# What does dihydroneopterin aldolase ask of an antibody?

The target is 7,8-dihydroneopterin aldolase, here from Betaproteobacteria.

Target: MNNQIFISNLVVPITIGVPDWERAIPQSLFIDLNIILKKKDAFNSDNLEDTIDYGAVIELIKSLAETNKDTLLESFGEKIASKILQDYPAQSLTLKISKKKIITDADFVGIIINRSI

Starting design, an antibody Fv with heavy (VH) and light (VL) chains, numbered sequentially along each: VH: DVKLQESGGGSVKLGGSLKLSCVVSGFTFSDYYMSWVRQTPEKRLELVAVINPDGSKTYYPDNVKGRFTISRDNAENTLYLQMSSLKSEDTALYYCARSRQLHAAISYWGQGTSVTVSS VL: DIQLTQSPASLAVSLGQRATISCRASQSVDHEGLSYMHWYQHKPGQPPKLLIKYATELVSGVPARFSGSGSGTDFTLNIHPVEEEDTATYYCQHTLKLPFTFGGGTKLEIK

The predicted pose of the binder on its target:
């Protein structure tokens, strides 16, 4: 398995349509991401083209969240995964998107997406 | 470039009415929350109204509820504030304001249009 | 409603030094790991300008001498080093729940 980079517990504000928005509270998604790099020796080269700028990935995720309206977590996650695999030297990734539940016995619910080129 | 341009301010008597406009450009207007924020003569900033992207939902704080109406025409890229039953405390500089999401910061403000309410 | 109290009301700082502006909320503006507190710069004759969102996130194009810190009820805007063009009134704003409110402003002057 090639080397990987990760992002842990990225908190992203998200807008969801609300019936009584005068009493609305904001909502957040919690994102964990592991990306396996294409190049086996990417950490040896000191070359930005061989690795991934996790700051840029964070900004991509935030940008996609800002334009995403009331869609399924699966659809949002697929957009993130596809864009990362398209735009970065990633061989594969694991993306976990969690949402905090206020009224259930679970603390969080969500999805895990695994994708490879 | 993002541009927000307010107009329609002026002097008006107590109990009068005035309609403000804000013409926008440089972004897809129908994707954004819009608000009116006013600056009082004492330099305090106050939220006056909020409207969601398709115009179906509005919010007013209690001190203007029932007197002010925010609306938008997404086809004409224009935000409106209809003010009626104007009081002296409504004297302020009125800003058009843009937000990406309801709970997000205001990303752009206009130059403001001045409203003076006099007896 | 959540009230925001800024201090000081005015501040005079020497060129190149640090300016520190405080904003205190009457109740926490935190939710799910984010602080819904934002900072604006307002120069006379110009529209207000967003500097910092979510307490600490510097807006693109804003100079790095601006920084924000804090959580819960206590928030700080720092400017270091202060430059001539930083003469302005600075406002905090929360957006946790409606009505969104602003602090009373802090006027910064370069002495």
């Amino acid at each position: 398995m090639n080397n990987q980079i990760f992002i842990s517990n990225l908190v992203v504000p998200i807008t969801i349509g609300v019936p009584d928005w005068e009493r609305a509270i904001p909502q957040s998604l919690f994102i964990d991401l592991n990306i396996i790099l294409k190049k086996k020796d990417a950490f040896n080269s000191d070359n930005l083209e061989d690795t991934i700028d996790y700051g840029a990935v964070i900004e991509l995720i935030k940008s996609l969240a800002e334009t995403n309206k009331d869609t399924l977590l699966e659809s949002f996650g697929e957009k993130i995964a596809s864009k990362i695999l398209q735009d970065y030297p990633a061989q594969s990734l694991t993306l976990k998107i969690s949402k905090k539940k206020i009224i259930t016995d679970a603390d969080f619910v969500g999805i895990i997406i695994n994708r490879s080129i | 470039d993002v541009k927000l341009q307010e107009s329609g301010g002026g002097s008006v008597k107590l109990g009068g009415s005035l309609k403000l406009s804000c013409v926008v450009s440089g972004f897809t207007f129908s994707d954004y929350y819009m608000s009116w924020v006013r600056q009082t003569p004492e330099k305090r900033l106050e939220l006056v109204a909020v409207i969601n992207p398709d115009g179906s939902k509005t919010y007013y704080p209690d001190n203007v509820k029932g007197r002010f109406t925010i609306s938008r025409d997404n086809a004409e890229n224009t935000l409106y504030l209809q003010m009626s039953s104007l009081k002296s405390e409504d004297t302020a500089l009125y800003y058009c304001a843009r937000s990406r999401q309801l709970h997000a910061a205001i990303s752009y403000w206009g130059q403001g249009t001045s409203v003076t309410v006099s007896s | 409603d959540i009230q925001l109290t800024q201090s000081p009301a005015s501040l005079a700082v020497s060129l190149g030094q640090r300016a520190t502006i405080s904003c205190r909320a009457s109740q926490s503006v935190d939710h799910e790991g984010l602080s819904y507190m934002h900072w604006y710069q307002h120069k006379p004759g110009q529209p207000p300008k967003l500097l910092i969102k979510y307490a600490t996130e510097l807006v693109s194009g804003v100079p790095a001498r601006f920084s924000g810190s804090g959580s819960g009820t206590d928030f700080t805007l720092n400017i270091h080093p202060v430059e001539e063009e930083d003469t302005a009134t600075y406002y905090c704003q929360h957006t946790l729940k409606l009505p969104f409110t602003f602090g009373g402003g802090t006027k910064l002057e370069i002495k």

The structures and the binding changes below are all computed, judged by how a prediction model rates each interface; nothing was measured in the lab.

## 1. VH N52D + VL E32R

What happens when two polar contact residues change their charge? VH N52, in CDR-H2, rests against the target's W21. VL E32, in CDR-L1, hydrogen-bonds through its side chain to both the side chain and the backbone of S28, and also lies against K100. The variant makes N52 an acid and turns E32 from acid to base.

Computed binding goes down sharply, and the starting design stays the running best. The model finds no reliable placement for the variant, so there are no new contacts to compare. A likely contributor is E32R, which would put a positive charge near the positive K100, but the two substitutions were not separated.

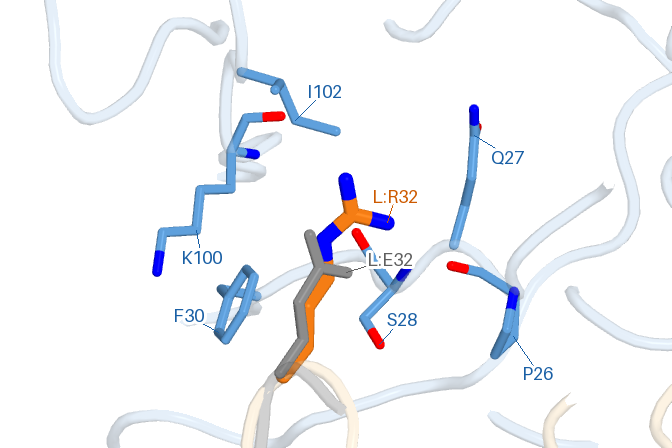
VL E32R laid onto the earlier design's pose near target residues S28 and K100, with the old side chain in gray, the new one in orange and the target in blue. Here and below, any dashes link polar atoms that lie close in one sampled model; only those that persist from model to model count as bonds in the text.

## 2. VH V50I + VH I51T + VL E57D + VL L96R

Can four contact positions be retuned at once? In CDR-H2, V50 sits against W21 and I51 only grazes it. In CDR-L2, E57 forms a salt bridge with K62, although the target's own acid E59 is close by. In CDR-L3, L96 covers P26. The variant enlarges V50 slightly, makes I51 polar, shortens E57 and replaces the greasy L96 with a charged arginine.

The prediction barely moves, so the running best is kept. I50 still meets W21, T51 still grazes it, and D57 keeps the salt bridge with K62. R96 has only a light touch on I25 and P26, and the E32 side chain loses its hydrogen bond to the side chain of S28. Shortening E57 keeps its negative charge, which probably explains why the pairing with K62 survives.

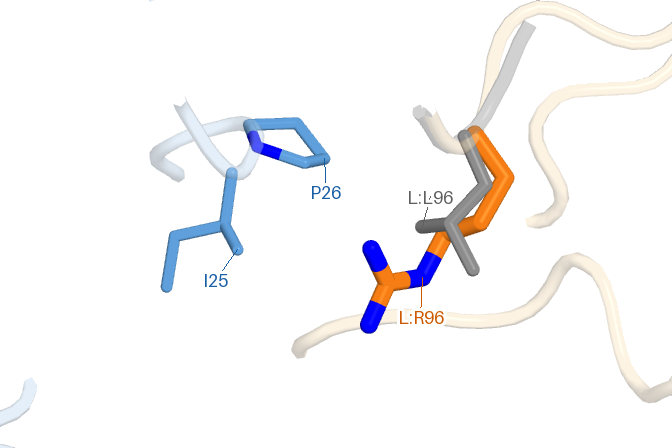
VL L96R beside target residues I25 and P26.

## 3. VH K57L + VL Y54R

Does K57 need its charged end, and could Y54 use one? In CDR-H2, K57 lies along W21 while its side chain hydrogen-bonds to the backbone of P19. In CDR-L2, Y54 covers P13. The variant gives K57 a purely greasy side chain and Y54 a positively charged one.

This pair is predicted to impair binding, and the running best stands. L57 still covers W21 but has no way to make the hydrogen bond at P19. R54 keeps P13 and gains a salt bridge with E66. That new charge pair evidently doesn't make up for whatever is lost, perhaps including the K57 hydrogen bond.

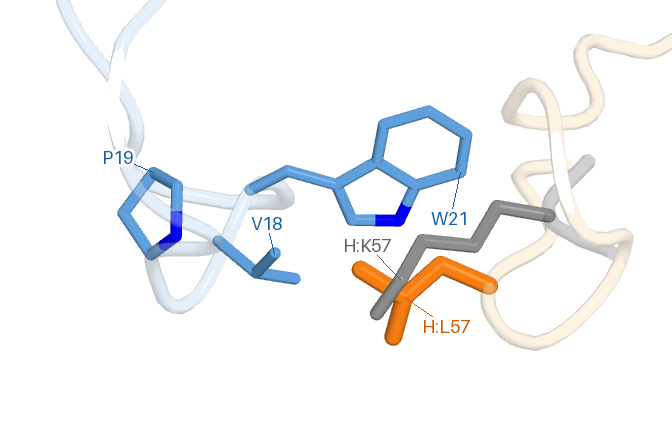
VH K57L near target residues P19 and W21.

## 4. VH R100I + VH L102V + VL E32T + VL L96F

How much do the charged residues matter if the greasy ones beside them change too? In CDR-H3, R100 forms a salt bridge with E66 and L102 covers W21. On the light chain, E32 holds S28 and K100, and L96 sits on P26. The variant removes both charges, trims L102 and puts a bulkier aromatic ring at 96.

Computed binding falls a long way, so nothing is carried forward. The model can't settle the complex, and the new contacts are unknown. Losing opposite charges facing E66 and K100 is a plausible cause, though four substitutions made together can't be told apart.

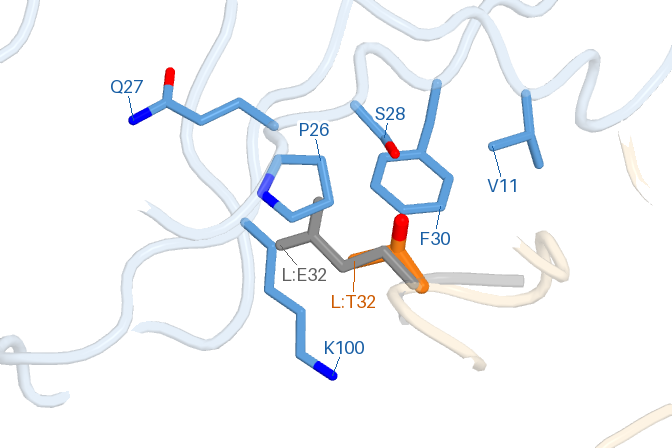
VL E32T laid onto the earlier design's pose near target residues S28 and K100.

## 5. VL Y36F + VL L96V

Can the light chain's patch over P26 be pared down? Y36, in CDR-L1, and L96, in CDR-L3, both cover that proline. Y36F removes only a hydroxyl, and L96V shortens a greasy side chain.

The variant is predicted to impair binding, and the running best doesn't change. Both new residues still reach P26, and E57 gains packing against K62. The visible loss is next door, where E32 gives up its packing on S28 and its side-chain hydrogen bond to the S28 side chain. That loss may account for the drop, but the contacts don't show which substitution causes it.

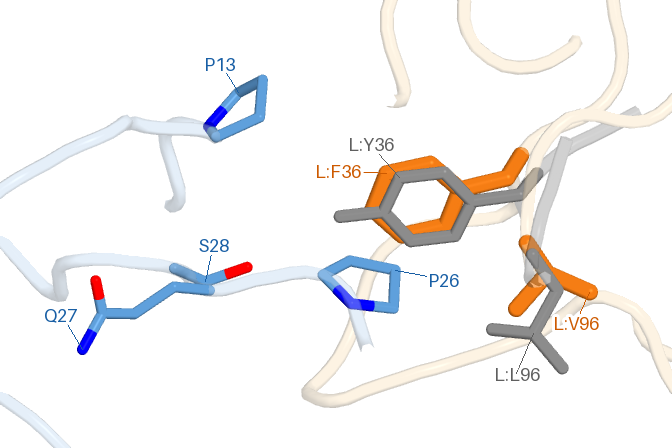
VL Y36F and L96V near target residues P26 and S28.

## 6. VH R100H + VH Q101N

Is a full positive charge the best partner for E66? R100 packs against this helix residue and forms a salt bridge with it. Its neighbor Q101 covers I14 and T15. The variant swaps the arginine for a histidine and shortens the glutamine by one carbon.

Computed binding goes up, and this variant becomes the running best. H100 still packs on E66, now without the salt bridge, and N101 keeps T15 but lets go of I14. The design does better with fewer listed contacts, so the contacts alone don't explain the gain. One possibility is that the shorter, less flexible side chains are easier to hold in place.

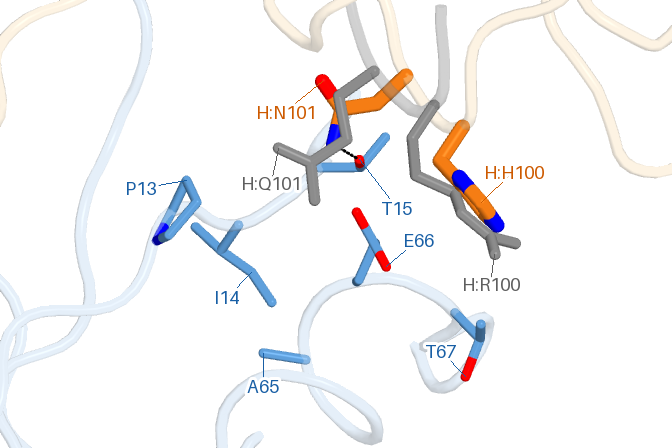
VH R100H and Q101N near target residues T15 and E66.

## 7. VH L102V + VL K53L

How closely does L102 fit its place? In CDR-H3, it covers W21. K53, in the light chain framework, forms a salt bridge with E66. The variant shortens the leucine and replaces the lysine with a greasy residue.

Binding is predicted to suffer badly, and the running best remains. No dependable pose emerges. Valine offers less surface to W21, and L53 can't pair with E66; either could contribute, and the test doesn't separate them.

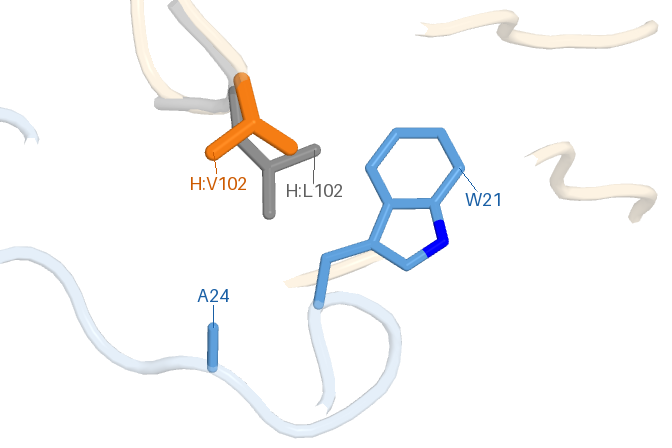
VH L102V beside target residues W21 and A24.

## 8. VH K57P + VL L96G

What if two side chains are cut back or stiffened? In the running best, K57 still lies against W21 but no longer bonds to P19, and L96 sits on P26. K57P brings in a rigid ring, while L96G removes the side chain altogether.

The variant is predicted to impair binding severely and is dropped. Its pose is too uncertain to read. Glycine can't cover P26 as leucine does, and proline restricts the loop backbone, so either change may be to blame.

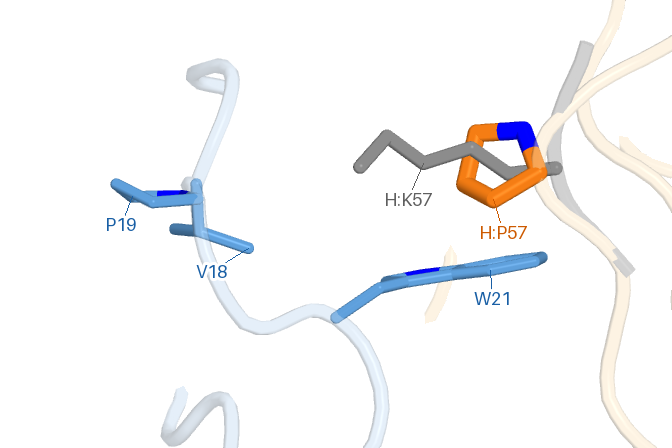
VH K57P laid onto the earlier design's pose near target residues P19 and W21.

## 9. VH H100K + VL Y54L

Would restoring a firm positive charge opposite E66 help? H100 packs on E66, and Y54 covers P13. The variant puts a lysine at 100 and trades the tyrosine's ring for a smaller, greasy leucine.

Computed binding goes down, leaving the running best in place. K100 packs on E66 and does form a salt bridge with it, and VH Y59 gains contact with W21. L54, however, only brushes P13. The weaker cover there is the likeliest visible cost, and the added salt bridge isn't enough to offset the whole change.

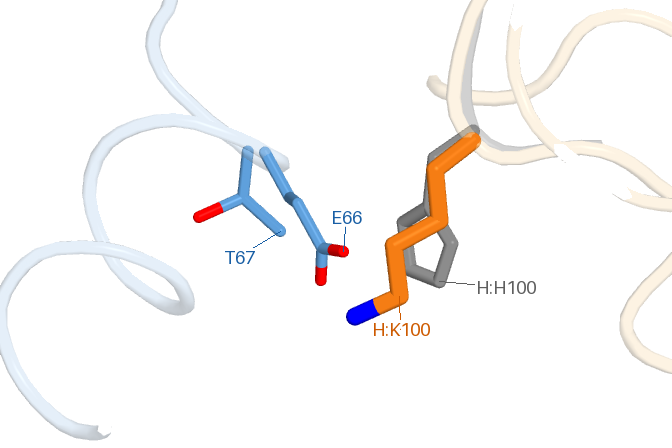
VH H100K near target residues E66 and T67.

## 10. VL G33E + VL L34I

Can CDR-L1 do more against the target's strands? G33 has no lasting contact, while L34 covers V11 and P13. G33E adds a long acidic side chain where there was none, and L34I keeps the size but moves the branch.

This variant is predicted to improve binding and becomes the running best. E33 now lies against V11 and F30, I34 keeps both of its contacts, and Y36 adds P13. At E32, a side-chain hydrogen bond to S28 gives way to one from the backbone. The extra surface covered probably helps, although an acid is not an obvious match for greasy V11 and F30.

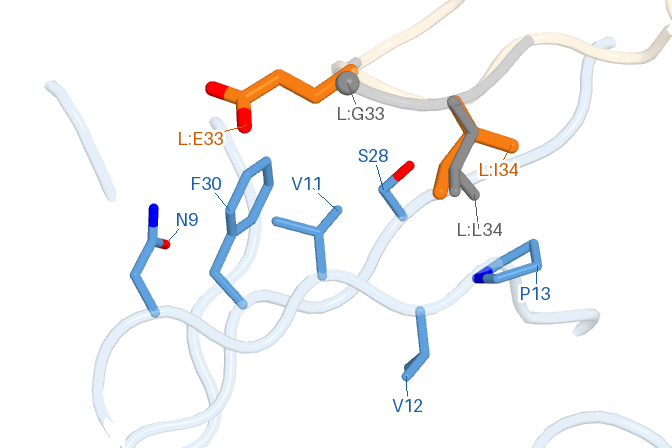
VL G33E and L34I near target residues V11, P13 and F30.

## 11. VH N101K + VH H103F

Can CDR-H3 gain by reaching further? N101 covers T15, and its side chain hydrogen-bonds to the backbone of E66. H103 rests on P26. The variant lengthens the first into a lysine and makes the second a fully greasy ring.

The two designs come out about level, so the running best is retained. K101 moves its contacts to E66 and T67, with a side-chain hydrogen bond to the backbone of N68. F103 spreads over T15, A24, I25 and P26, but VL H31 loses its packing on P26. Gains and losses seem to cancel.

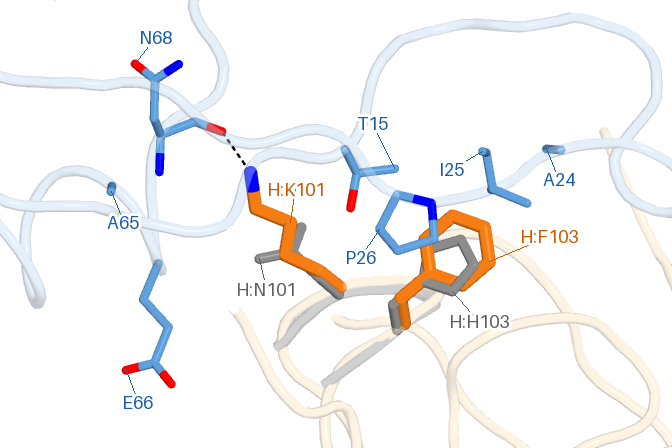
VH N101K and H103F near target residues E66, N68, A24 and P26.

## 12. VH A104S + VH S107N

Do residues that hardly meet the target matter? Neither A104 nor S107, both in CDR-H3, has a steady contact. A104S adds a hydroxyl, and S107N a larger polar group.

Computed binding goes up, and the variant is carried forward as the running best. S104 just reaches E66, while N107 still touches nothing. Such small changes don't explain the result; an effect on the loop itself is possible but can't be seen here.

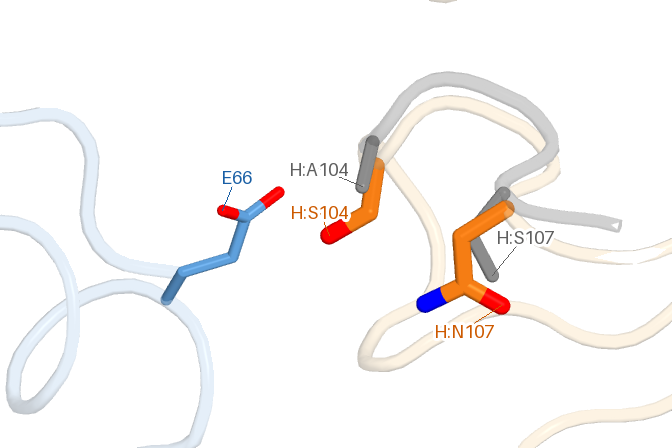
VH A104S and S107N, with target residue E66.

## 13. VH Y33D + VL K53H + VL L96V + VL K97Q

Can the edges of the interface be trimmed? Y33, in CDR-H1, packs on W21. K53 now only skims E66, L96 covers P26, and K97 has no steady contact. The variant exchanges the tyrosine for a small acid, softens or removes two lysine charges and shortens L96.

It is predicted to improve binding and becomes the running best. D33 and V96 make only light contact, with W21 and with A24 and P26 respectively; H53 still skims E66, and Q97 stays clear of the target. Meanwhile L102 and H103 both gain packing on A24, and the H103 side chain hydrogen-bonds to its backbone. Those CDR-H3 gains may repay what is lost at the edges, but no single substitution can claim them.

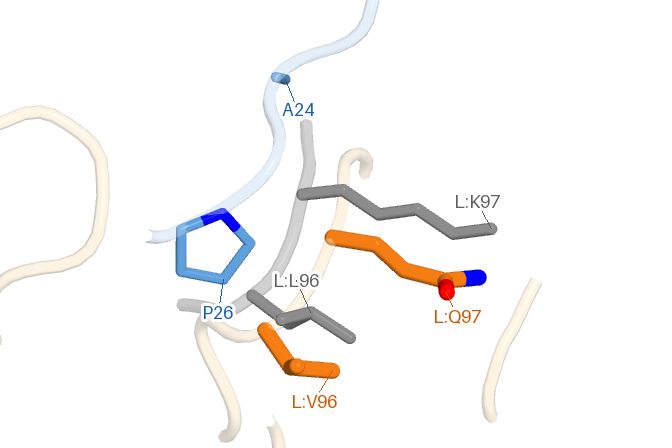
VL L96V and K97Q near target residues A24 and P26.

## 14. VH L102Y + VL E33N + VL Y36V + VL E57M

Will the central contacts accept different chemistry? L102 covers W21 and A24, E33 lies against V11, Y36 covers P13 and P26, and E57 holds K62 through a salt bridge. The variant puts a bulky ring at 102, shortens and neutralizes E33, removes the ring at 36 and swaps the acid at 57 for a greasy methionine.

Computed binding drops steeply, and the running best survives. The model offers no trustworthy pose. M57 can't form a salt bridge with K62 and V36 covers less surface than tyrosine, so both are reasonable suspects among the four.

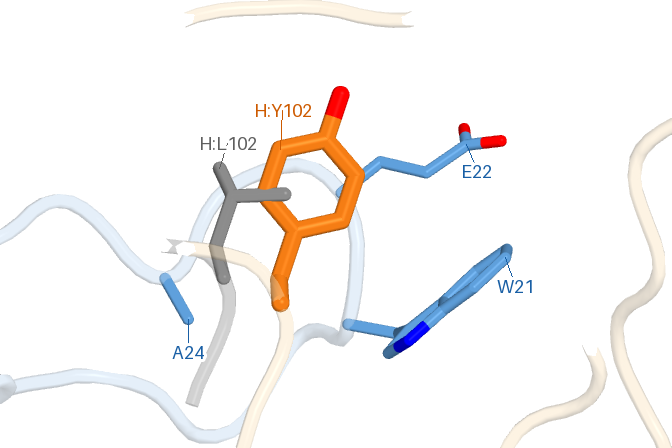
VH L102Y near target residues W21, E22 and A24.

The best design overall is therefore the variant from trial 13, with a large predicted gain over the start.

Final design: VH: DVKLQESGGGSVKLGGSLKLSCVVSGFTFSDYDMSWVRQTPEKRLELVAVINPDGSKTYYPDNVKGRFTISRDNAENTLYLQMSSLKSEDTALYYCARSHNLHSAINYWGQGTSVTVSS VL: DIQLTQSPASLAVSLGQRATISCRASQSVDHEEISYMHWYQHKPGQPPKLLIHYATELVSGVPARFSGSGSGTDFTLNIHPVEEEDTATYYCQHTVQLPFTFGGGTKLEIK

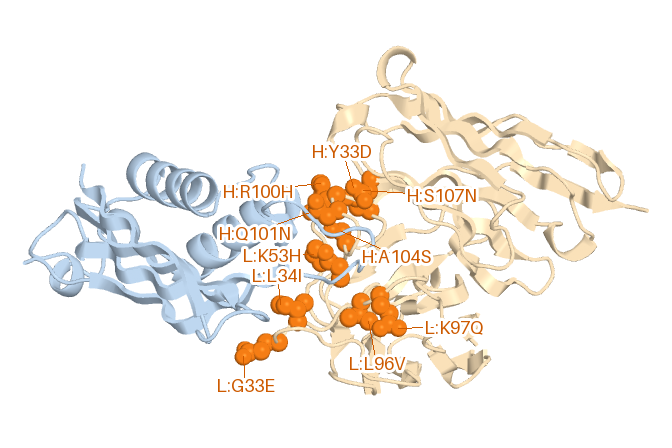
The whole final complex, with the target in pale blue, the binder in pale orange and the side chains that differ from the start as orange spheres.

## What this target wants from a binder

The predictions favor a greasy CDR-H3 center over W21 and A24. VH L102 fills it, and every variant with valine or tyrosine there does far worse, though always alongside other changes. VH K57 also lies along W21, and neither leucine nor proline does well in its place.

Around P13 and P26, the predictions favor tyrosines at VL 36 and 54. Every replacement tried at either position belongs to a losing variant. VL 96 is less demanding: valine appears in both a losing and a winning combination, so leucine isn't essential.

Charge matters most on the light chain. An acid at VL 32 suits S28 and K100, and both variants that remove it fare very badly. An acid at VL 57 suits K62, where aspartate holds level but methionine falls within a failed group.

Opposite E66, more charge isn't reliably better. Histidine at VH 100 arrives with a gain, while lysine forms a salt bridge in a variant that loses. VH 103 accepts histidine or phenylalanine about equally, as far as a paired test can show.

What to avoid, then, is a positive charge near K100, the loss of the acid facing K62, and a reshaped leucine over W21. Because every trial combined substitutions, these are leanings to test one at a time, not rules.